Client: The target is a NIL domain-containing protein: MEKGMKLKVRKELDGRQQSNIIKLKGSLISKGYTEIIHILDQDDEFHINSFDIEMGTAGEVQEFITAFIAREQLEDSISIFK

The starting nanobody is: QVQLQESGGGLVQAGGSLRLSCTTSGFGLRVLVVSWFRQAPGEEREFVGAITLSRDRTYYADSVKGRFTISRDNAKNTFYLQMNSLKTEDTAVYYCAALMLDEYTGVASRYWGQGTQVTVSS

Predicted starting complex, target first:
């Protein structure tokens, strides 16, 4: 059983933010949480990054993303979107 | 209003131990992650470690792994950084930070304490 997950990502990023967001998305794939991340246009300021995860891992994936955002101080540039 | 307050800093000899505390308050906000950062003079603030509140999972920078431990009390208002086997390069101002969710708006924001000095002498 799969769950759709969405991240809201700011279009304008400095080099540090961009590098870390790429690293986060790469980690989601390399850890096997998802296989592909789709980028959808949201508005002038944000993209939506959308991907599917197994329902049984949803809590683990959300925790990983949240910890990464906190560690790399990315809360102004990326968030979990409902 | 959000308040974060660090305490427990001081002077300690290399090889010694020190425990920092971070007390959090924020009516109407849910704490998602408490993190510790440090900043030495002339350097950028660096990540030390974090604890997630949903699963109490801890994360550490490589430079402190095995020496520092993050925990919290049962009341969930106070977070600790236990620092063992301290080195002179651990000398810094230590900050706690909390990523807090406003469940009404769905927005998470970062809040910082004012910092506590840790000085490790040789």
């Amino acid at each position: 059983m799969e769950k759709g997950m969405k991240l809201k990502v700011r279009k304008e990023l400095d080099g540090r933010q961009q590098s870390n967001i790429i690293k986060l998305k790469g980690s989601l794939i390399s850890k096997g949480y998802t296989e592909i991340i789709h980028i959808l246009d949201q508005d002038d300021e944000f993209h939506i990054n959308s991907f599917d995860i197994e329902m049984g891992t949803a809590g683990e994936v959300q925790e990983f993303i949240t910890a990464f955002i906190a560690r790399e101080q990315l809360e102004d540039s990326i968030s979990i979107f409902k | 209003q959000v308040q974060l307050q660090e305490s427990g800093g001081g002077l300690v000899q290399a090889g010694g131990s020190l425990r920092l505390s971070c007390t959090t308050s924020g009516f109407g906000l849910r704490v998602l992650v408490v993190s510790w950062f440090r900043q030495a003079p002339g350097e950028e603030r660096e990540f030390v470690g974090a604890i997630t509140l949903s699963r109490d999972r801890t994360y550490y920078a490589d430079s402190v792994k095995g020496r520092f431990t993050i925990s919290r009390d049962n009341a969930k208002n106070t977070f600790y950084l236990q620092m063992n086997s301290l080195k002179t390069e651990d000398t810094a101002v230590y900050y706690c930070a909390a990523l807090m969710l406003d469940e009404y708006t769905g927005v998470a924001s970062r809040y910082w304490g004012q910092g506590t000095q840790v000085t490790v002498s040789s």

Consultant: Every structure and effect described here is a computed prediction, not a measurement.

Client: What does D56G/G106D do to the binder?

Consultant: The modelled interface improves greatly, and this design becomes the incumbent. In CDR3, G106 has no stable partner, whereas D106 forms a salt bridge with target K82. G56 in CDR2 only grazes target E63, though removing an aspartate there may ease charge repulsion. Either substitution could be responsible.

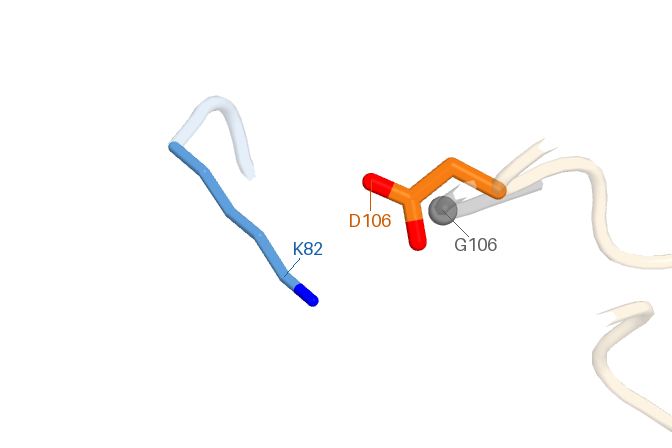
G106D with target K82, showing the old side chain in gray, the new in orange and the target in blue. Throughout, dashed lines are the polar contacts of just the one model drawn; the text follows the consensus of the predictions, so the two can differ.

Client: On that background, what about R55G/A108Y?

Consultant: It is strongly disfavored by the calculation. R55 in CDR2 lies against target G59 and E63, with a backbone hydrogen bond to the latter, while A108 in CDR3 skims target E75. The variant has no reliable placement, perhaps because glycine removes packing and loosens the loop.

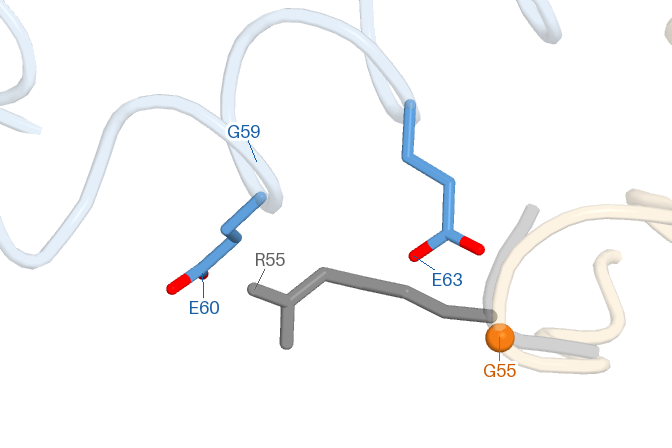
R55G with target G59, E60 and E63.

Client: And L29D/Y104G?

Consultant: Computed binding goes down sharply. Neither position, in CDR1 and CDR3 respectively, holds a target contact before or after, yet the nanobody sits differently. Direct contacts do not explain this.

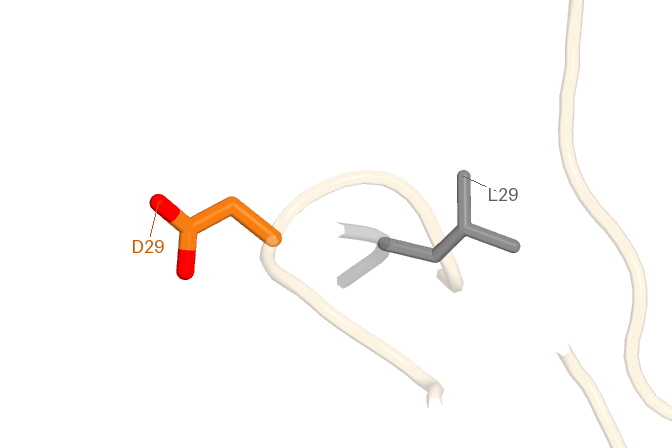
L29D, with no target residue close enough to draw.

Client: How does R55G/E103P/A108Y fare?

Consultant: It is predicted to be very harmful. The binder again gives up the R55 side chain beside target G59 and E63, and no clear binding mode emerges. Adding proline at CDR3 position 103, which has no lasting contact in the incumbent, does not rescue the other two substitutions.

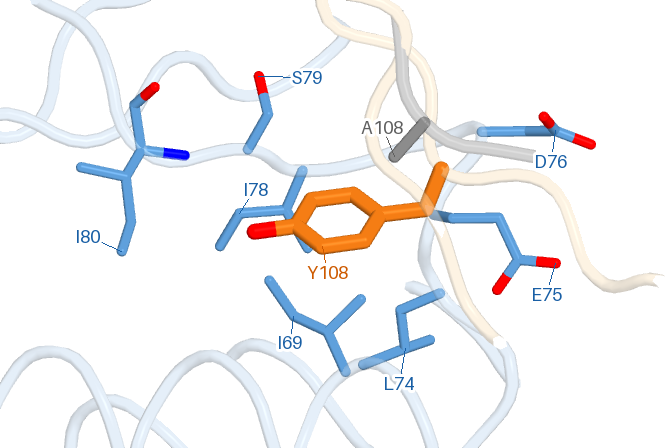
A108Y with target I69, E75, S79 and I80.

Client: What happens with S54N/R110Y?

Consultant: The modelled interface deteriorates severely. S54 in CDR2 hydrogen-bonds to target E63. R110 in CDR3 forms a salt bridge with target E75, hydrogen-bonds to the backbone of target A70 and rests against target Q73. Tyrosine cannot supply that positive charge, which may be why the docking becomes uncertain.

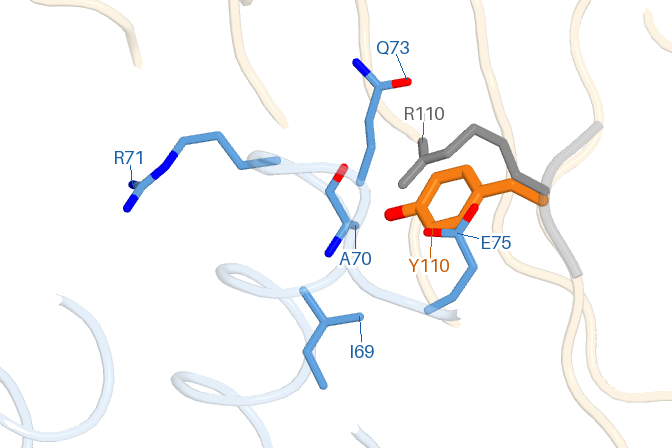
R110Y with target A70, Q73 and E75.

Client: What about T52P/R55K/G56L, all in CDR2?

Consultant: That is computed to be highly unfavorable. All three original residues meet target E63, G56 only faintly, and the variant cannot be placed with confidence. Lysine keeps the charge, but proline removes the hydrogen-bonding hydroxyl of T52, and leucine may crowd the turn.

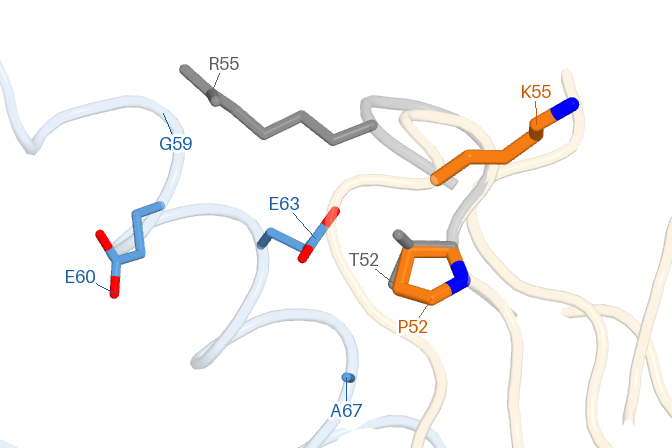
T52P/R55K with target G59, E60, E63 and A67.

Client: And T52N/S54R/D106W?

Consultant: The calculation strongly disfavors it. It replaces both small hydroxyl residues bonded to target E63, plus the aspartate paired with target K82. No dependable arrangement results. Arginine might seem to suit a glutamate, but it may be too long for this spot.

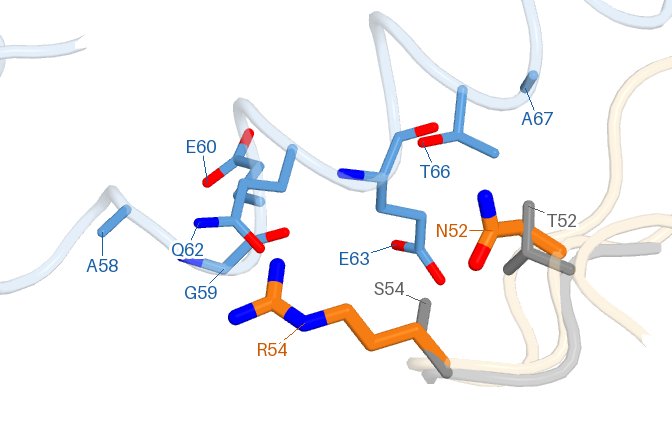
T52N/S54R with target G59, Q62, E63 and T66.

Client: What does R55G/R110Q give?

Consultant: A large drop in computed binding. The binder loses the arginines facing target E63 and E75, and its position becomes unclear. Glutamine can donate hydrogen bonds but cannot form a salt bridge, so lost charge complementarity is a plausible cause.

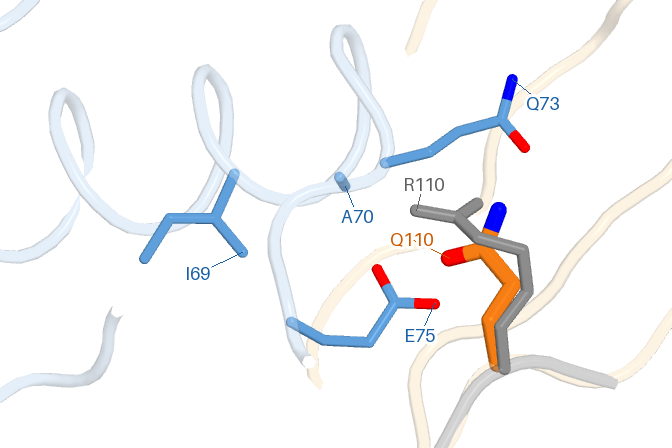
R110Q with target A70, Q73 and E75.

Client: How about T52N/L99H?

Consultant: This pair is computed to be very unfavorable. T52 bonds to target E63, and L99 in CDR3 sits against target A70 and E75. The new contacts cannot be read reliably, but asparagine changes the hydrogen-bonding geometry, and a polar ring may fit worse than leucine against alanine.

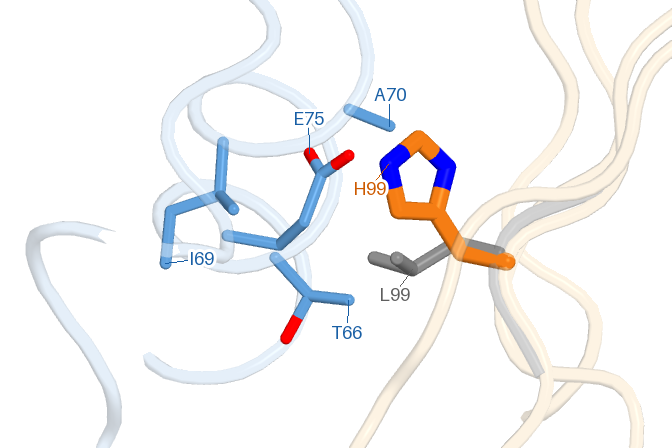
L99H with target T66, I69, A70 and E75.

Client: And R57H/L99R?

Consultant: The modelled interface deteriorates greatly. R57 in CDR2 leans on target E63, which the shorter histidine may not reach. Arginine at 99 could in principle pair with target E75, but it also brings charge toward nonpolar target A70, and no convincing complex appears.

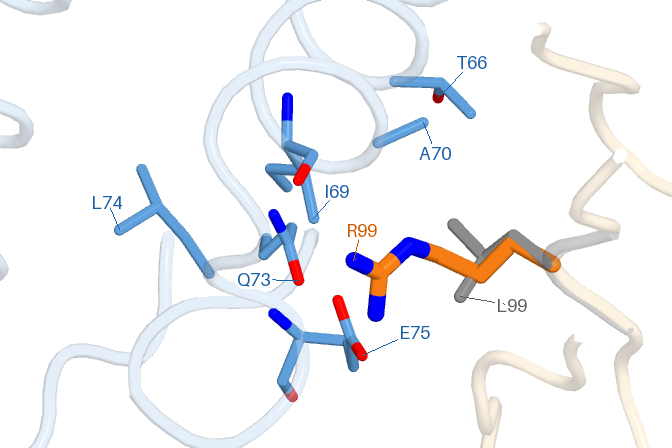
L99R with target I69, A70 and E75.

Client: What comes of L101Q/A108Y?

Consultant: Computed binding goes up, and both CDR3 substitutions join the incumbent. Where alanine only brushes target E75, Y108 lies against target I69, E75 and S79 and hydrogen-bonds to the backbone of target I80. Q101 bonds to target K82, whereas leucine has no regular partner.

Nearby, binder L99 now reaches target I69. Binder D106 trades its salt bridge with target K82 for a backbone hydrogen bond to target S79 and contact with target F81. The tyrosine seems to fill unused space, though its share is not isolated. Its presence here suggests that R55G drives the losses in the earlier designs containing A108Y.

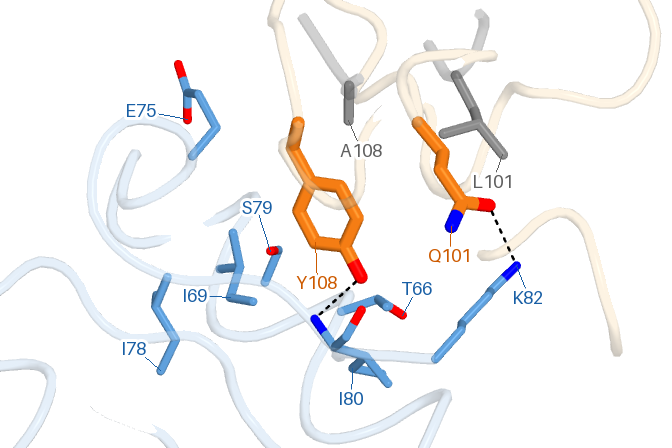
L101Q/A108Y with target I69, E75, S79, I80 and K82.

Client: From there, what does R55T/R57A/Y59A do?

Consultant: It is predicted to be very harmful. In the incumbent, R55 also has a salt bridge with target E63, R57 grazes target E60 and E63, and Y59 covers target A67. Shortening all three leaves the docking unresolved, probably by stripping CDR2 of both charge and surface.

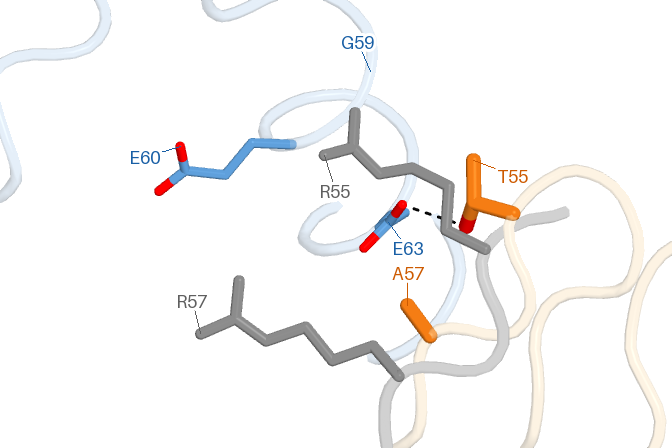
R55T/R57A with target G59, E60 and E63.

Client: And T52K/Y108L/R110Y?

Consultant: Computed binding falls steeply. Leucine lacks the hydroxyl that Y108 offers the backbone of target I80, tyrosine lacks the charge for target E75, and lysine may be too long for the place T52 occupies beside target E63. There is no trustworthy model of the new contacts.

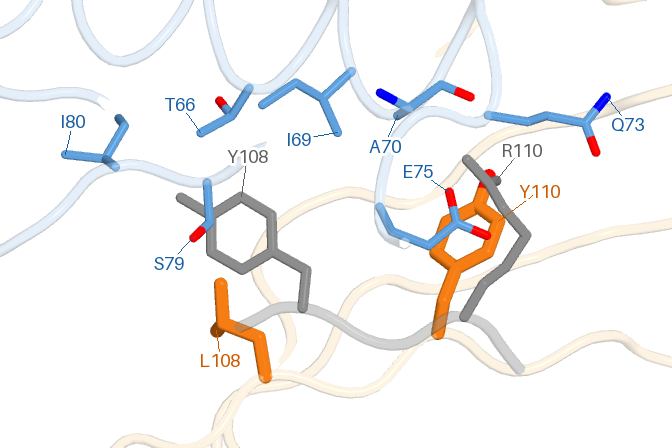
Y108L/R110Y with target I69, A70, E75 and I80.

Client: What about T52R/D106H/R110Y?

Consultant: It is heavily disfavored by the calculation. The original residues engage target E63, S79 and E75 respectively, so separate parts of the interface change together, and the binder finds no definite orientation. A new arginine in CDR2 apparently cannot compensate for the changes in CDR3.

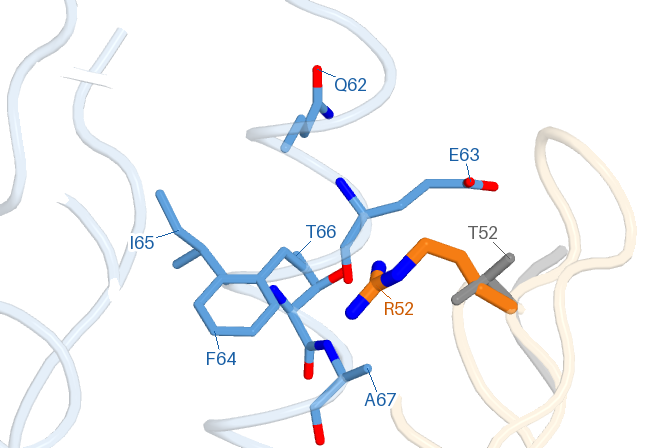
T52R with target Q62, E63, T66 and A67.

Client: How does R55P/D106Q compare?

Consultant: It is computed to be unfavorable, though less drastically. P55 still touches target E63 but loses the salt bridge and backbone hydrogen bond, as expected for a residue without charge or an amide hydrogen. Q106 leaves target S79 and F81 and merely skims target K82. Binder S54 also loses its bond to target E63, and binder L99 its contact with target I69.

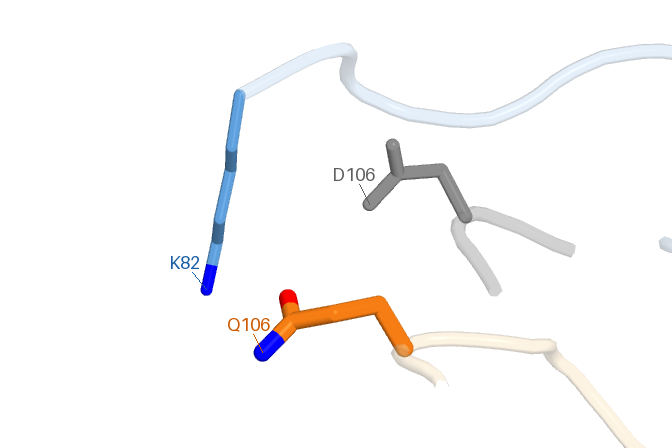
D106Q with target K82.

Client: And M100V/Y104G/V107R?

Consultant: This design is favored by the calculation and becomes the incumbent. None of these CDR3 positions has a persistent target contact before or after, so the cause is unclear; loop shape or overall charge may contribute. Y104G is tolerated here, which points toward L29D in the earlier pairing, although the backgrounds differ.

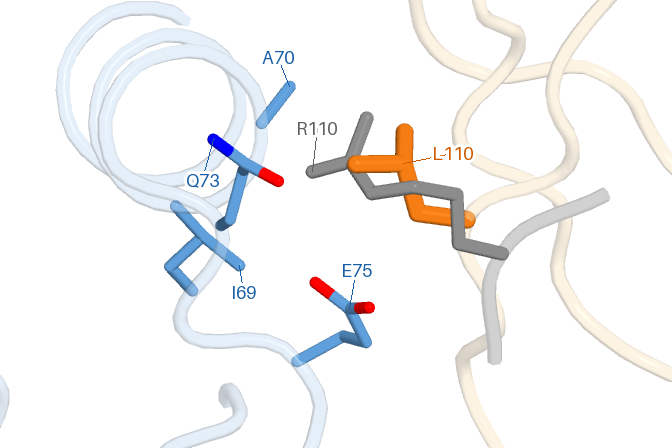
Client: What happens with L99Y/R110F?

Consultant: Before that, one design belongs ahead of M100V/Y104G/V107R in the sequence of comparisons: R55F/Y59L/R110L, made on the preceding incumbent, is predicted to be very harmful. Hydrophobic residues replace the arginines paired with target E63 and E75, and leucine replaces the ring against target A67. No firm placement survives, plausibly because both acids lose their partners.

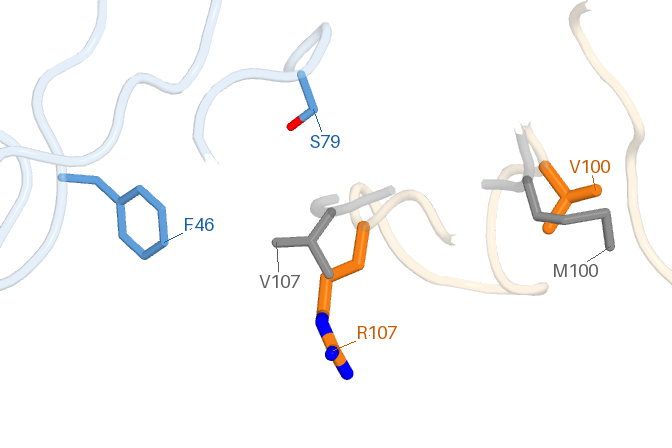
M100V/V107R with target F46 and S79.

Client: And L99Y/R110F on the current incumbent?

Consultant: The modelled interface deteriorates sharply. L99 fits against target I69, A70 and E75, where tyrosine may be too bulky. Phenylalanine can reproduce neither the salt bridge of R110 nor its bond to the backbone of target A70, and the binding mode becomes uncertain.

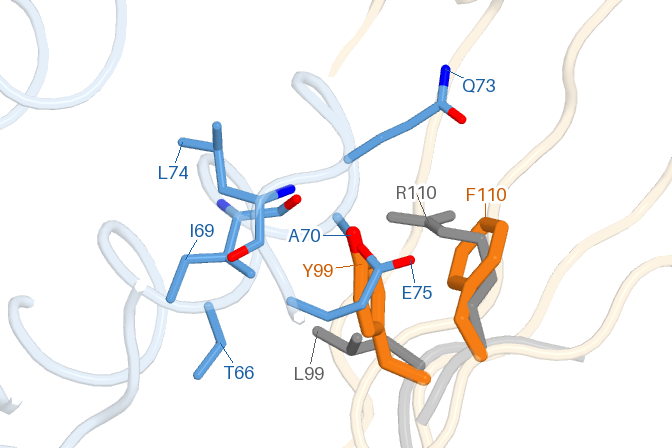
L99Y/R110F with target I69, A70, Q73 and E75.

Client: What about V33A/Y108D?

Consultant: Computed binding goes down greatly. V33 in CDR1 rests on target T66 and A70, where alanine may leave a gap. Aspartate removes the ring lying on target I69 and puts negative charge near target E75. The resulting complex is poorly defined.

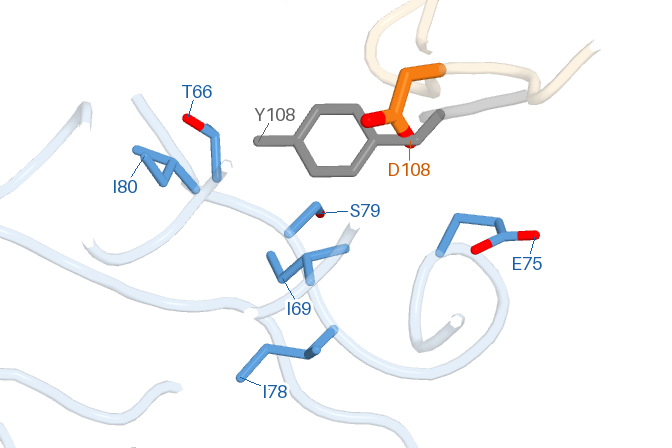
Y108D with target I69, E75, S79 and I80.

Client: Which design is best overall?

Consultant: The one carrying D56G/M100V/L101Q/Y104G/G106D/V107R/A108Y, which is strongly favored over the start and has a confidently predicted interface: QVQLQESGGGLVQAGGSLRLSCTTSGFGLRVLVVSWFRQAPGEEREFVGAITLSRGRTYYADSVKGRFTISRDNAKNTFYLQMNSLKTEDTAVYYCAALVQDEGTDRYSRYWGQGTQVTVSS

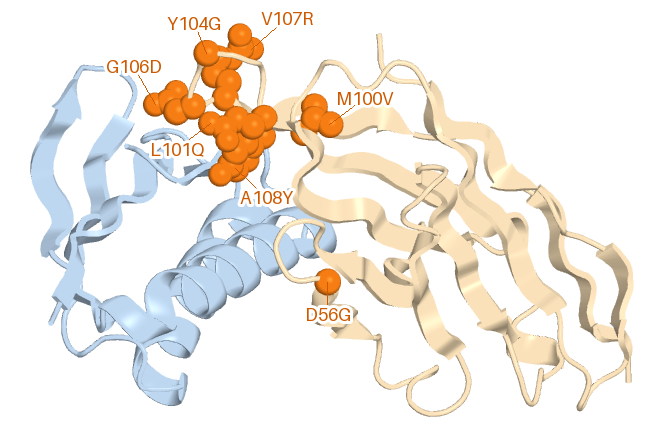
The final complex, with the target pale blue, the binder pale orange and the substituted side chains as orange spheres.

Client: What does this target want from a binder?

Consultant: The predictions favor partners for two target glutamates: a small hydroxyl at binder 52 and arginine at 55 for E63, supported by binder R57, and arginine at binder 110 for E75. Between them, they favor aliphatic V33 and L99 and aromatic Y59 against the target helix from T66 to A70. Framework F37, F47 and W112 cover target R71 and Q73.

At the target strand, they favor tyrosine at binder 108 and aspartate at 106, which in the final model also pairs with target K8. They disfavor designs that remove R55 or R110, enlarge T52, or put bulky or polar residues at binder 99. Because the substitutions come in groups, each single-position preference remains an inference.